Side-chain swaps in a nanobody against GloC

The target was the hydroxyacylglutathione hydrolase GloC: MITLDAYTGHVSPGSNPQQRAVPGARIVKMSVGQMDNNAYLVQDTATGSSLLIDAANEPERLLELIGQQAAGRLELIITTHQHADHWFGLEKVVAGTSAATAAHELDAEPLPVTPDRLLAEGDTVQVGELTLGAVHLRGHTPGSVALVLTDGAGQVHLFTGDSLFPGGVGRTTTPADFDSLYGDVTTKLFDRFPDETIVYPGHGDDTTLGAERPHLGEWRERGW

The starting nanobody, numbered sequentially along its chain, was: EVQLVESGGGLVQPGGSLRLSCAASGVTSSSSLMGWFRQAPGKGREFVATHFSTDDDGRTNYADSVKGRFTISRDNAGNSVYLQMNSLRAEDTAVYYCLFIPLDSRRPFGHEEYWGQGTQVTVSS

Backbone model:
């Protein structure tokens, strides 16, 4: 039986998952694997229908969490991007559930399973009464996506994979990829959503757009 | 520039053995994940084995389908990874790809990952 701790937004390898309730949804954050990957279970509280964002590692722990908390109602697994540490557990979690899978087309080919659904900019996914929007962010990988949940009180929650972190945008290989990612993150996230928007990255601690927005100029000058 | 070179693939009979090698050049890291994935025709890229190394520690992980038959290991410098494949079966036939993920704790903004070009393993009588 997995123990769920009160939410702080700071999880680490081997620690218990953390949960928070927000109007209409419950969000569970769990660090899986030696690379400290964040997996997120997002549940519609009205129906119990759930999705998983990044079946990254430790599939037995993920399956135990899903069995405990989703009660056979995991409908969808989204892979945020093609890097292998975000899908080491995907094949086994798919085999152990009835969930459909989704990812962006540009990141789908390397995945261990063919996505049932290809996500594109502006697409929405429905899980119970929850609607999550997909935002295509190019630069860390060609097909990285962020997922946007607006809760029942209007609070925005962004699951950004490896595109946005406390302190910077995700790692890029070339200056052109940095320019692409920086441009997408600023125009599609920072320009679109308010300061109180919560960011749930693919590794490490949460942040808010408000905490990071003052540093955008620094990031642009730094080039990384 | 980071480059990965796989070698050691070939044709082998069922029950035989092969040893795959992968050498990384162009970057040095004190911590990294290296590993092997494989892809058979018409299938996705399947996890085989990983070796996660820090200065003090090395941890391995294996797919269930290869446990007890395959062994991943790493040289002392940490820039080469090996896969000893024993008791090979027809279903092990695939292109085997080396994965390298160097970790840089000074930049916790995700990581780069590098893949080799692949080496063919064919298990056939």
């Amino acid at each position: 039986m997995i123990t769920l701790d009160a939410y702080t937004g700071h999880v680490s390898p081997g620690s218990n998952p953390q949960q928070r309730a927000v109007p209409g949804a419950r969000i569970v954050k769990m660090s899986v694997g030696q690379m400290d990957n964040n997996a997120y279970l997002v549940q519609d509280t009205a129906t119990g229908s759930s999705l998983l964002i990044d079946a990254a590692n430790e599939p037995e722990r993920l399956l135990e969490l899903i069995g405990q908390q989703a009660a056979g109602r995991l409908e969808l697994i989204i892979t945020t991007h093609q890097h292998a540490d975000h899908w080491f557990g995907l094949e086994k979690v798919v085999a152990g559930t009835s969930a459909a899978t989704a990812a962006h087309e540009l990141d789908a080919e390397p995945l261990p399973v063919t996505p049932d659904r290809l996500l594109a900019e502006g697409d929405t996914v429905q899980v119970g009464e929850l609607t999550l929007g997909a935002v295509h962010l190019r630069g860390h990988t060609p097909g990285s996506v962020a997922l946007v949940l607006t809760d029942g009180a209007g609070q925005v929650h962004l699951f950004t994979g490896d595109s946005l972190f406390p302190g910077g945008v995700g790692r890029t290989t070339t200056p052109a990829d940095f320019d692409s990612l920086y441009g997408d993150v600023t125009t599609k996230l920072f320009d679109r959503f308010p300061d109180e928007t919560i960011v749930y990255p693919g590794h490490g601690d949460d942040t808010t757009l408000g905490a990071e927005r003052p540093h955008l100029g620094e990031w642009r000058e730094r080039g990384w | 520039e980071v480059q990965l070179v796989e070698s050691g693939g070939g044709l082998v009979q069922p029950g035989g053995s092969l040893r795959l090698s992968c050498a990384a050049s162009g970057v040095t890291s004190s911590s990294s994940l290296m590993g092997w994935f494989r892809q058979a025709p018409g299938k996705g890229r399947e996890f085989v084995a990983t070796h996660f190394s820090t200065d003090d520690d090395g941890r391995t992980n294996y797919a269930d389908s290869v446990k007890g038959r395959f062994t991943i290991s790493r040289d002392n410098a940490g820039n080469s990874v090996y896969l000893q494949m024993n008791s090979l079966r027809a279903e092990d036939t695939a292109v085997y790809y080396c994965l390298f993920i160097p970790l840089d704790s000074r930049r916790p903004f995700g990581h780069e990952e590098y893949w080799g070009q692949g080496t063919q393993v064919t298990v056939s009588s």

All structures and outcomes here were computed rather than measured, so experiments might disagree.

The first candidate combined G110A and E112W in CDR3, for a large predicted loss against the starting design, which served as the reference. Where Glu112 had rested on target Arg171, the tryptophan also reached His83, His140 and Thr173. Binder Phe109, however, lost its backbone hydrogen bond with Arg171, suggesting that the added bulk displaced the loop.

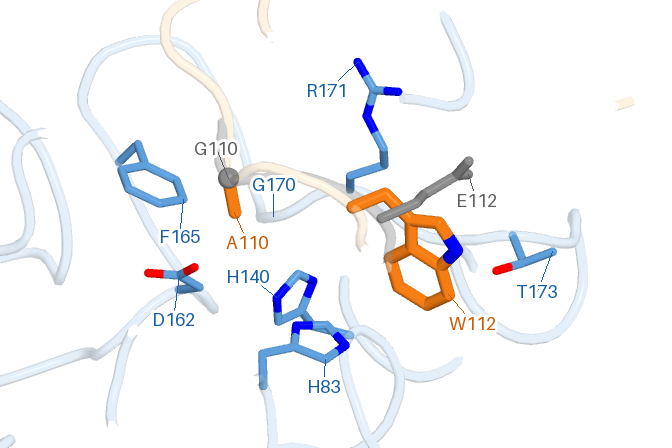
G110A and E112W, with old side chains gray, new ones orange and target residues, including His83 and Arg171, blue. Each close-up shows one of several predicted models, with close polar atoms joined by dashes; the description keeps to bonds found in a majority of the models.

F109Y with E113Q was disfavored by the calculation. The new tyrosine left target Gly167, Gly168 and Trp224 and hydrogen-bonded to Asp36. Gln113 replaced a repulsion with target Asp85 by a hydrogen bond, but binder His111 lost its own bond there, along with its packing on target Met35 and His83.

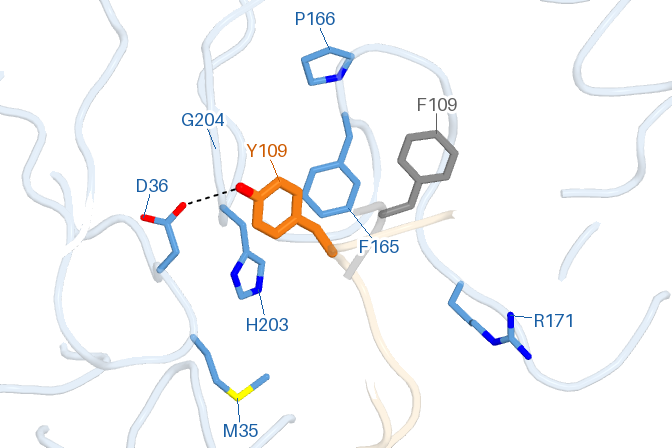
F109Y near target Asp36, Phe165 and His203.

Pairing F109N with E112L gave a predicted gain and a new reference. Asn109 kept the contact with target Phe165 and the backbone bond with Arg171, and added a hydrogen bond to the Val169 backbone. Leu112 lay against target Arg171 and Thr172. Either swap may have outweighed the contacts that binder His111 lost with target Asp85.

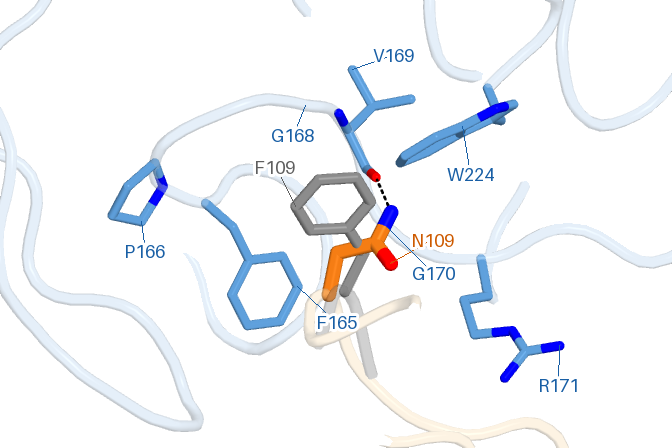
F109N near target Phe165, Val169 and Arg171.

The candidate carrying H111Y and E113S was superior by the score and became the reference. The larger ring of Tyr111 retained target Met35 and reached His203. Ser113 preserved the hydrogen bond to the backbone of target Ala84 without placing a negative charge beside Asp85. Better packing and less repulsion may both have contributed.

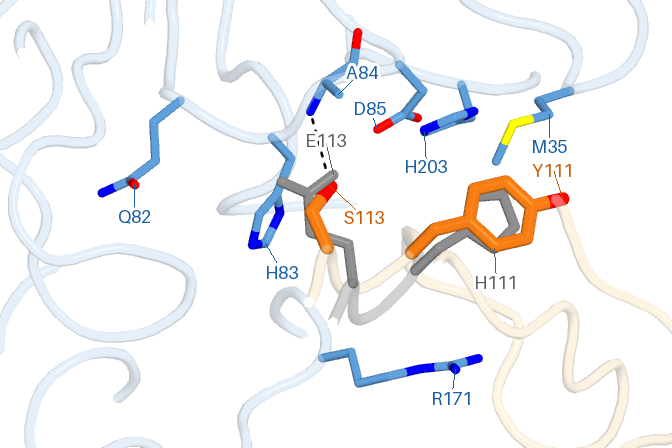
H111Y and E113S near target Met35, Ala84, Asp85 and His203.

F52P in CDR2 and I101S in CDR3 were together expected to hurt greatly. Both original side chains had rested on target Met35, and Phe52 on Gln34 as well. The candidate could not be placed reliably on the target, so lost hydrophobic packing was only a possible explanation.

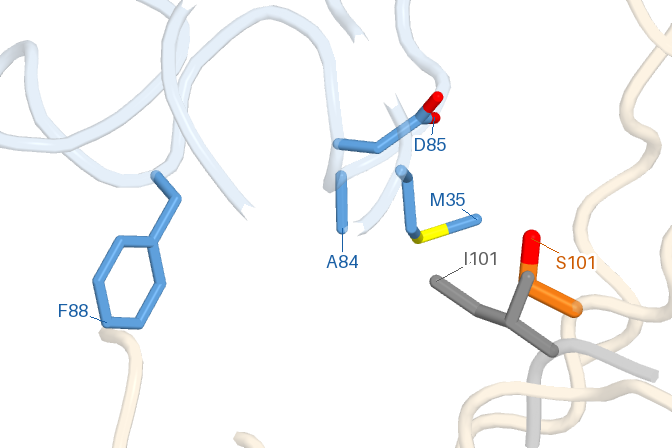
I101S with target Met35 and Phe88.

The calculation strongly disfavored L99S with P108T. Leu99 had covered target Ala84 and Phe88, whereas the small, polar serine found no lasting partner. Pro108 had leaned on target Trp224, while threonine only grazed Phe165. Each swap thus removed nonpolar contact with an aromatic ring, a likely cost.

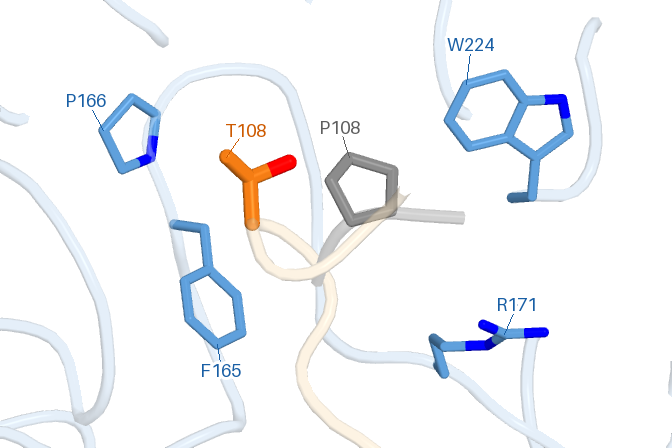
P108T near target Phe165 and Trp224.

L33I in CDR1, together with R107D, brought a large predicted loss. Ile33 met target Met35 instead of Phe88. Asp107 touched target Arg171 but lacked the earlier backbone bond to it and the packing on Trp224. Even a new salt bridge from binder Asp104 to Arg171 apparently did not compensate.

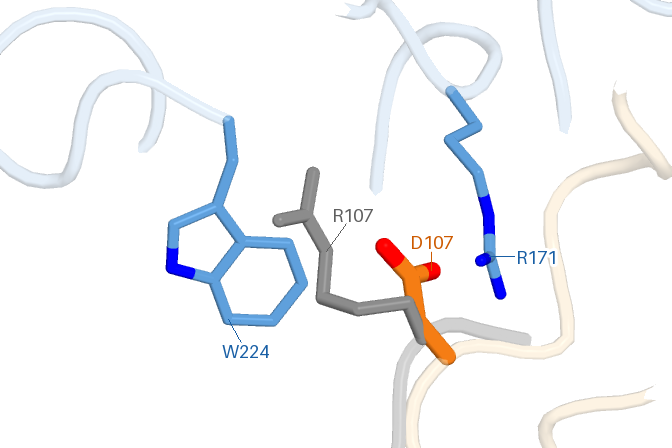
R107D near target Arg171 and Trp224.

With I101L and G110A, the candidate was inferior by the score. Leu101 extended its contacts from target Met35 to Asp85 and Phe88, but the nanobody shifted, and binder positions 104, 107 and 110 lost their backbone bonds to target Arg171. Glycine may have allowed a loop shape that alanine resisted.

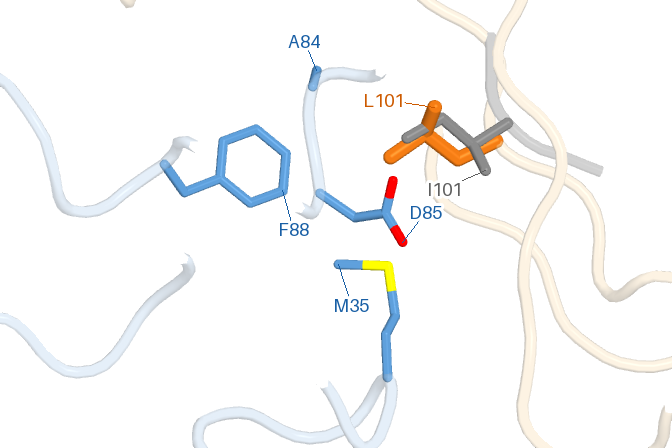
I101L near target Met35, Asp85 and Phe88.

N109W plus S113H was expected to hurt substantially. Like the earlier tyrosine, Trp109 reached target Asp36 and Gly204 without the backbone bond to Arg171. His113 gained a hydrogen bond to target Asp85, but binder Leu99 came away from target Ala84 and Phe88. The larger side chains may have unseated their neighbors.

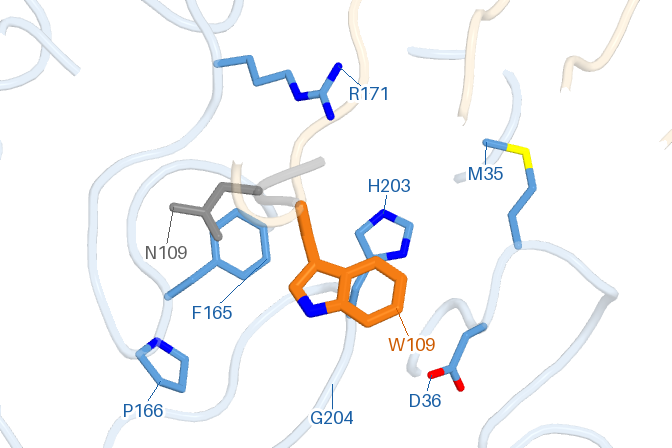
N109W near target Asp36, Phe165 and Gly204.

R59Y in CDR2 and Y111V produced a predicted loss. Tyr59 settled against target Gln34, which the arginine had only brushed. Val111 kept target Met35 but fell short of His203, and binder Asp104 and Arg107 lost their backbone bonds to target Arg171. These losses seemed to outweigh the new contact.

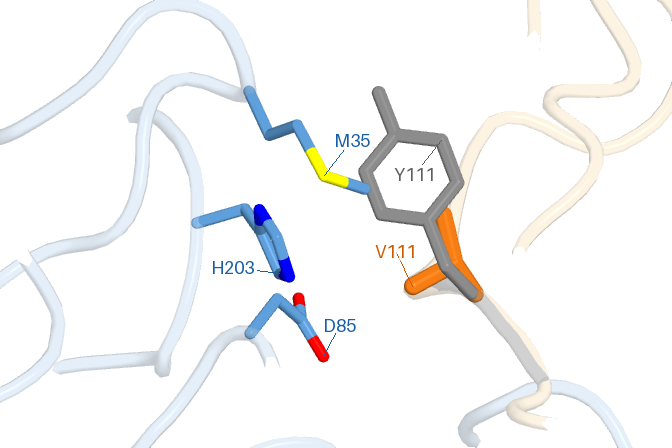
Y111V near target Met35 and His203.

S105R with N109V was favored by the calculation, and both swaps entered the reference. Arg105 only skimmed target Gln34, where serine had made no stable contact. Val109 gave up the hydrogen bond to target Val169 but fitted against Phe165 and His203, keeping the backbone bond with Arg171. Binder Asp104 also gained a salt bridge to Arg171. Compact nonpolar packing plausibly helped, though neither swap was tested alone.

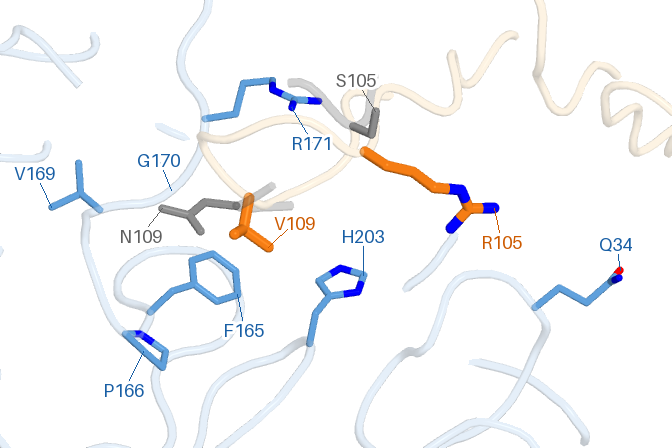
S105R and N109V near target Gln34, Phe165, Arg171 and His203.

L33H and V109T made a candidate far inferior by the score. His33 retained target Phe88 and added Met35, while Thr109 exchanged target His203 for Gly170. Binder Arg106 and Pro108 lost their backbone bonds to target Arg171, and binder Ile101 left Phe88. Those losses, or a polar histidine on a hydrophobic patch, could have been responsible.

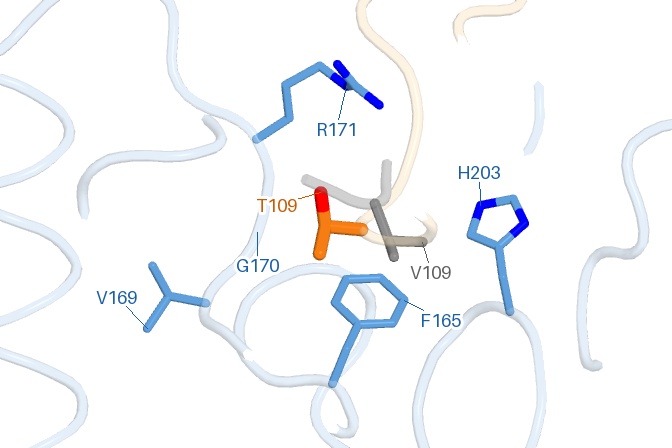
V109T near target Phe165, Gly170 and His203.

For L99G with P108V, the predicted loss was large. Glycine removed the side chain that had covered target Ala84 and Phe88, and valine replaced a rigid proline seated against target Arg171 and Trp224. No dependable arrangement of the complex emerged, leaving the new contacts unknown.

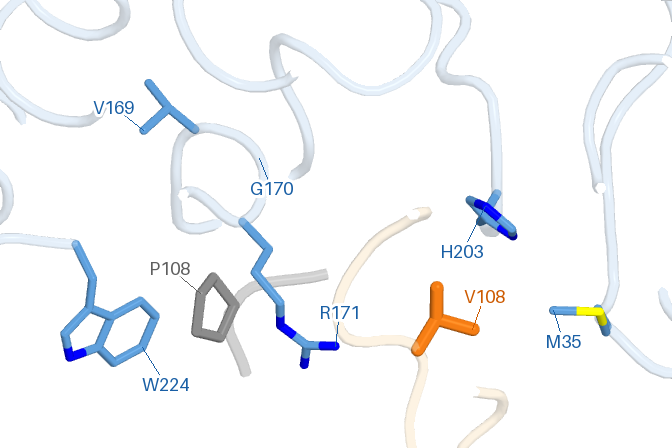
P108V laid onto the reference pose, with target Arg171 and Trp224.

The swaps D104E and G110S were expected to hurt. Glu104 kept the salt bridge to target Arg171 but not the aspartate's packing or backbone bond. Ser110 gained contact with target Asp162 and Phe165, yet binder Arg106 and Pro108 lost their backbone bonds to Arg171. The fit around this arginine seemed to matter beyond charge alone.

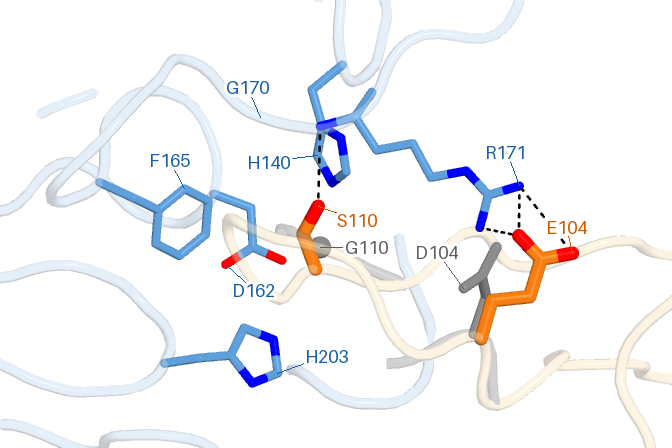
D104E and G110S near target Asp162, Phe165 and Arg171.

F52Y combined with Y111H was strongly disfavored by the calculation. Tyr52 hydrogen-bonded to the backbone of target Gln34 but left Met35. His111, like valine before it, missed target His203, and binder Arg106 and Pro108 again lost their bonds to target Arg171. The result was consistent with a preference for tyrosine at binder position 111, without isolating it.

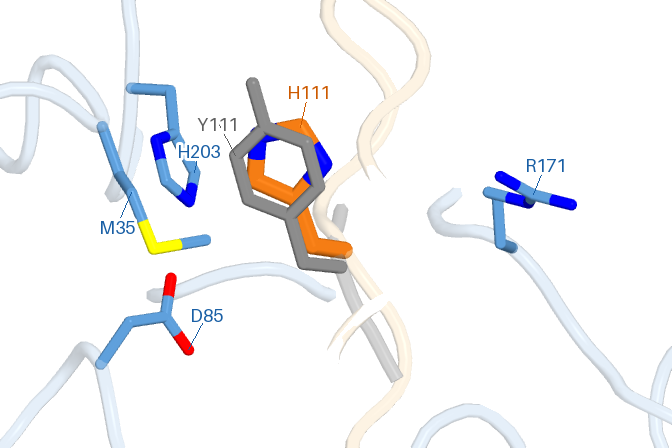
Y111H near target Met35 and His203.

The best design overall carried S105R, F109V, H111Y, E112L and E113S, and was far superior to the start by the score, with a confidently predicted interface: EVQLVESGGGLVQPGGSLRLSCAASGVTSSSSLMGWFRQAPGKGREFVATHFSTDDDGRTNYADSVKGRFTISRDNAGNSVYLQMNSLRAEDTAVYYCLFIPLDRRRPVGYLSYWGQGTQVTVSS

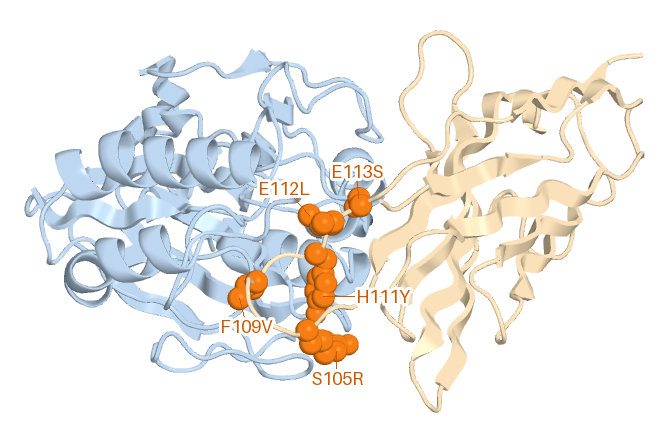
The final complex, with the target pale blue, the binder pale orange and side chains that differ from the start as orange spheres.

The predictions favored a CDR3 fitted closely around target Arg171, through a salt bridge from binder Asp104 and backbone bonds from Asp104, Arg106, Pro108, Val109 and Gly110. Nearby, they preferred a compact valine at binder position 109 against target Phe165 and His203, tyrosine at 111 spanning Met35 and His203, leucine at 112 along Arg171, and a small, neutral serine at 113 near Asp85. They also favored keeping hydrophobic binder residues Leu33, Phe52, Leu99 and Ile101 over target Met35 and Phe88, and binder Arg107 and Pro108 against target Trp224.

Judging from paired swaps, the binder changes to avoid were tyrosine or tryptophan at 109, alanine or serine at 110, and small or polar replacements in the hydrophobic patch. New contacts generally brought no predicted benefit when they came at the expense of that patch or the backbone bonds around target Arg171.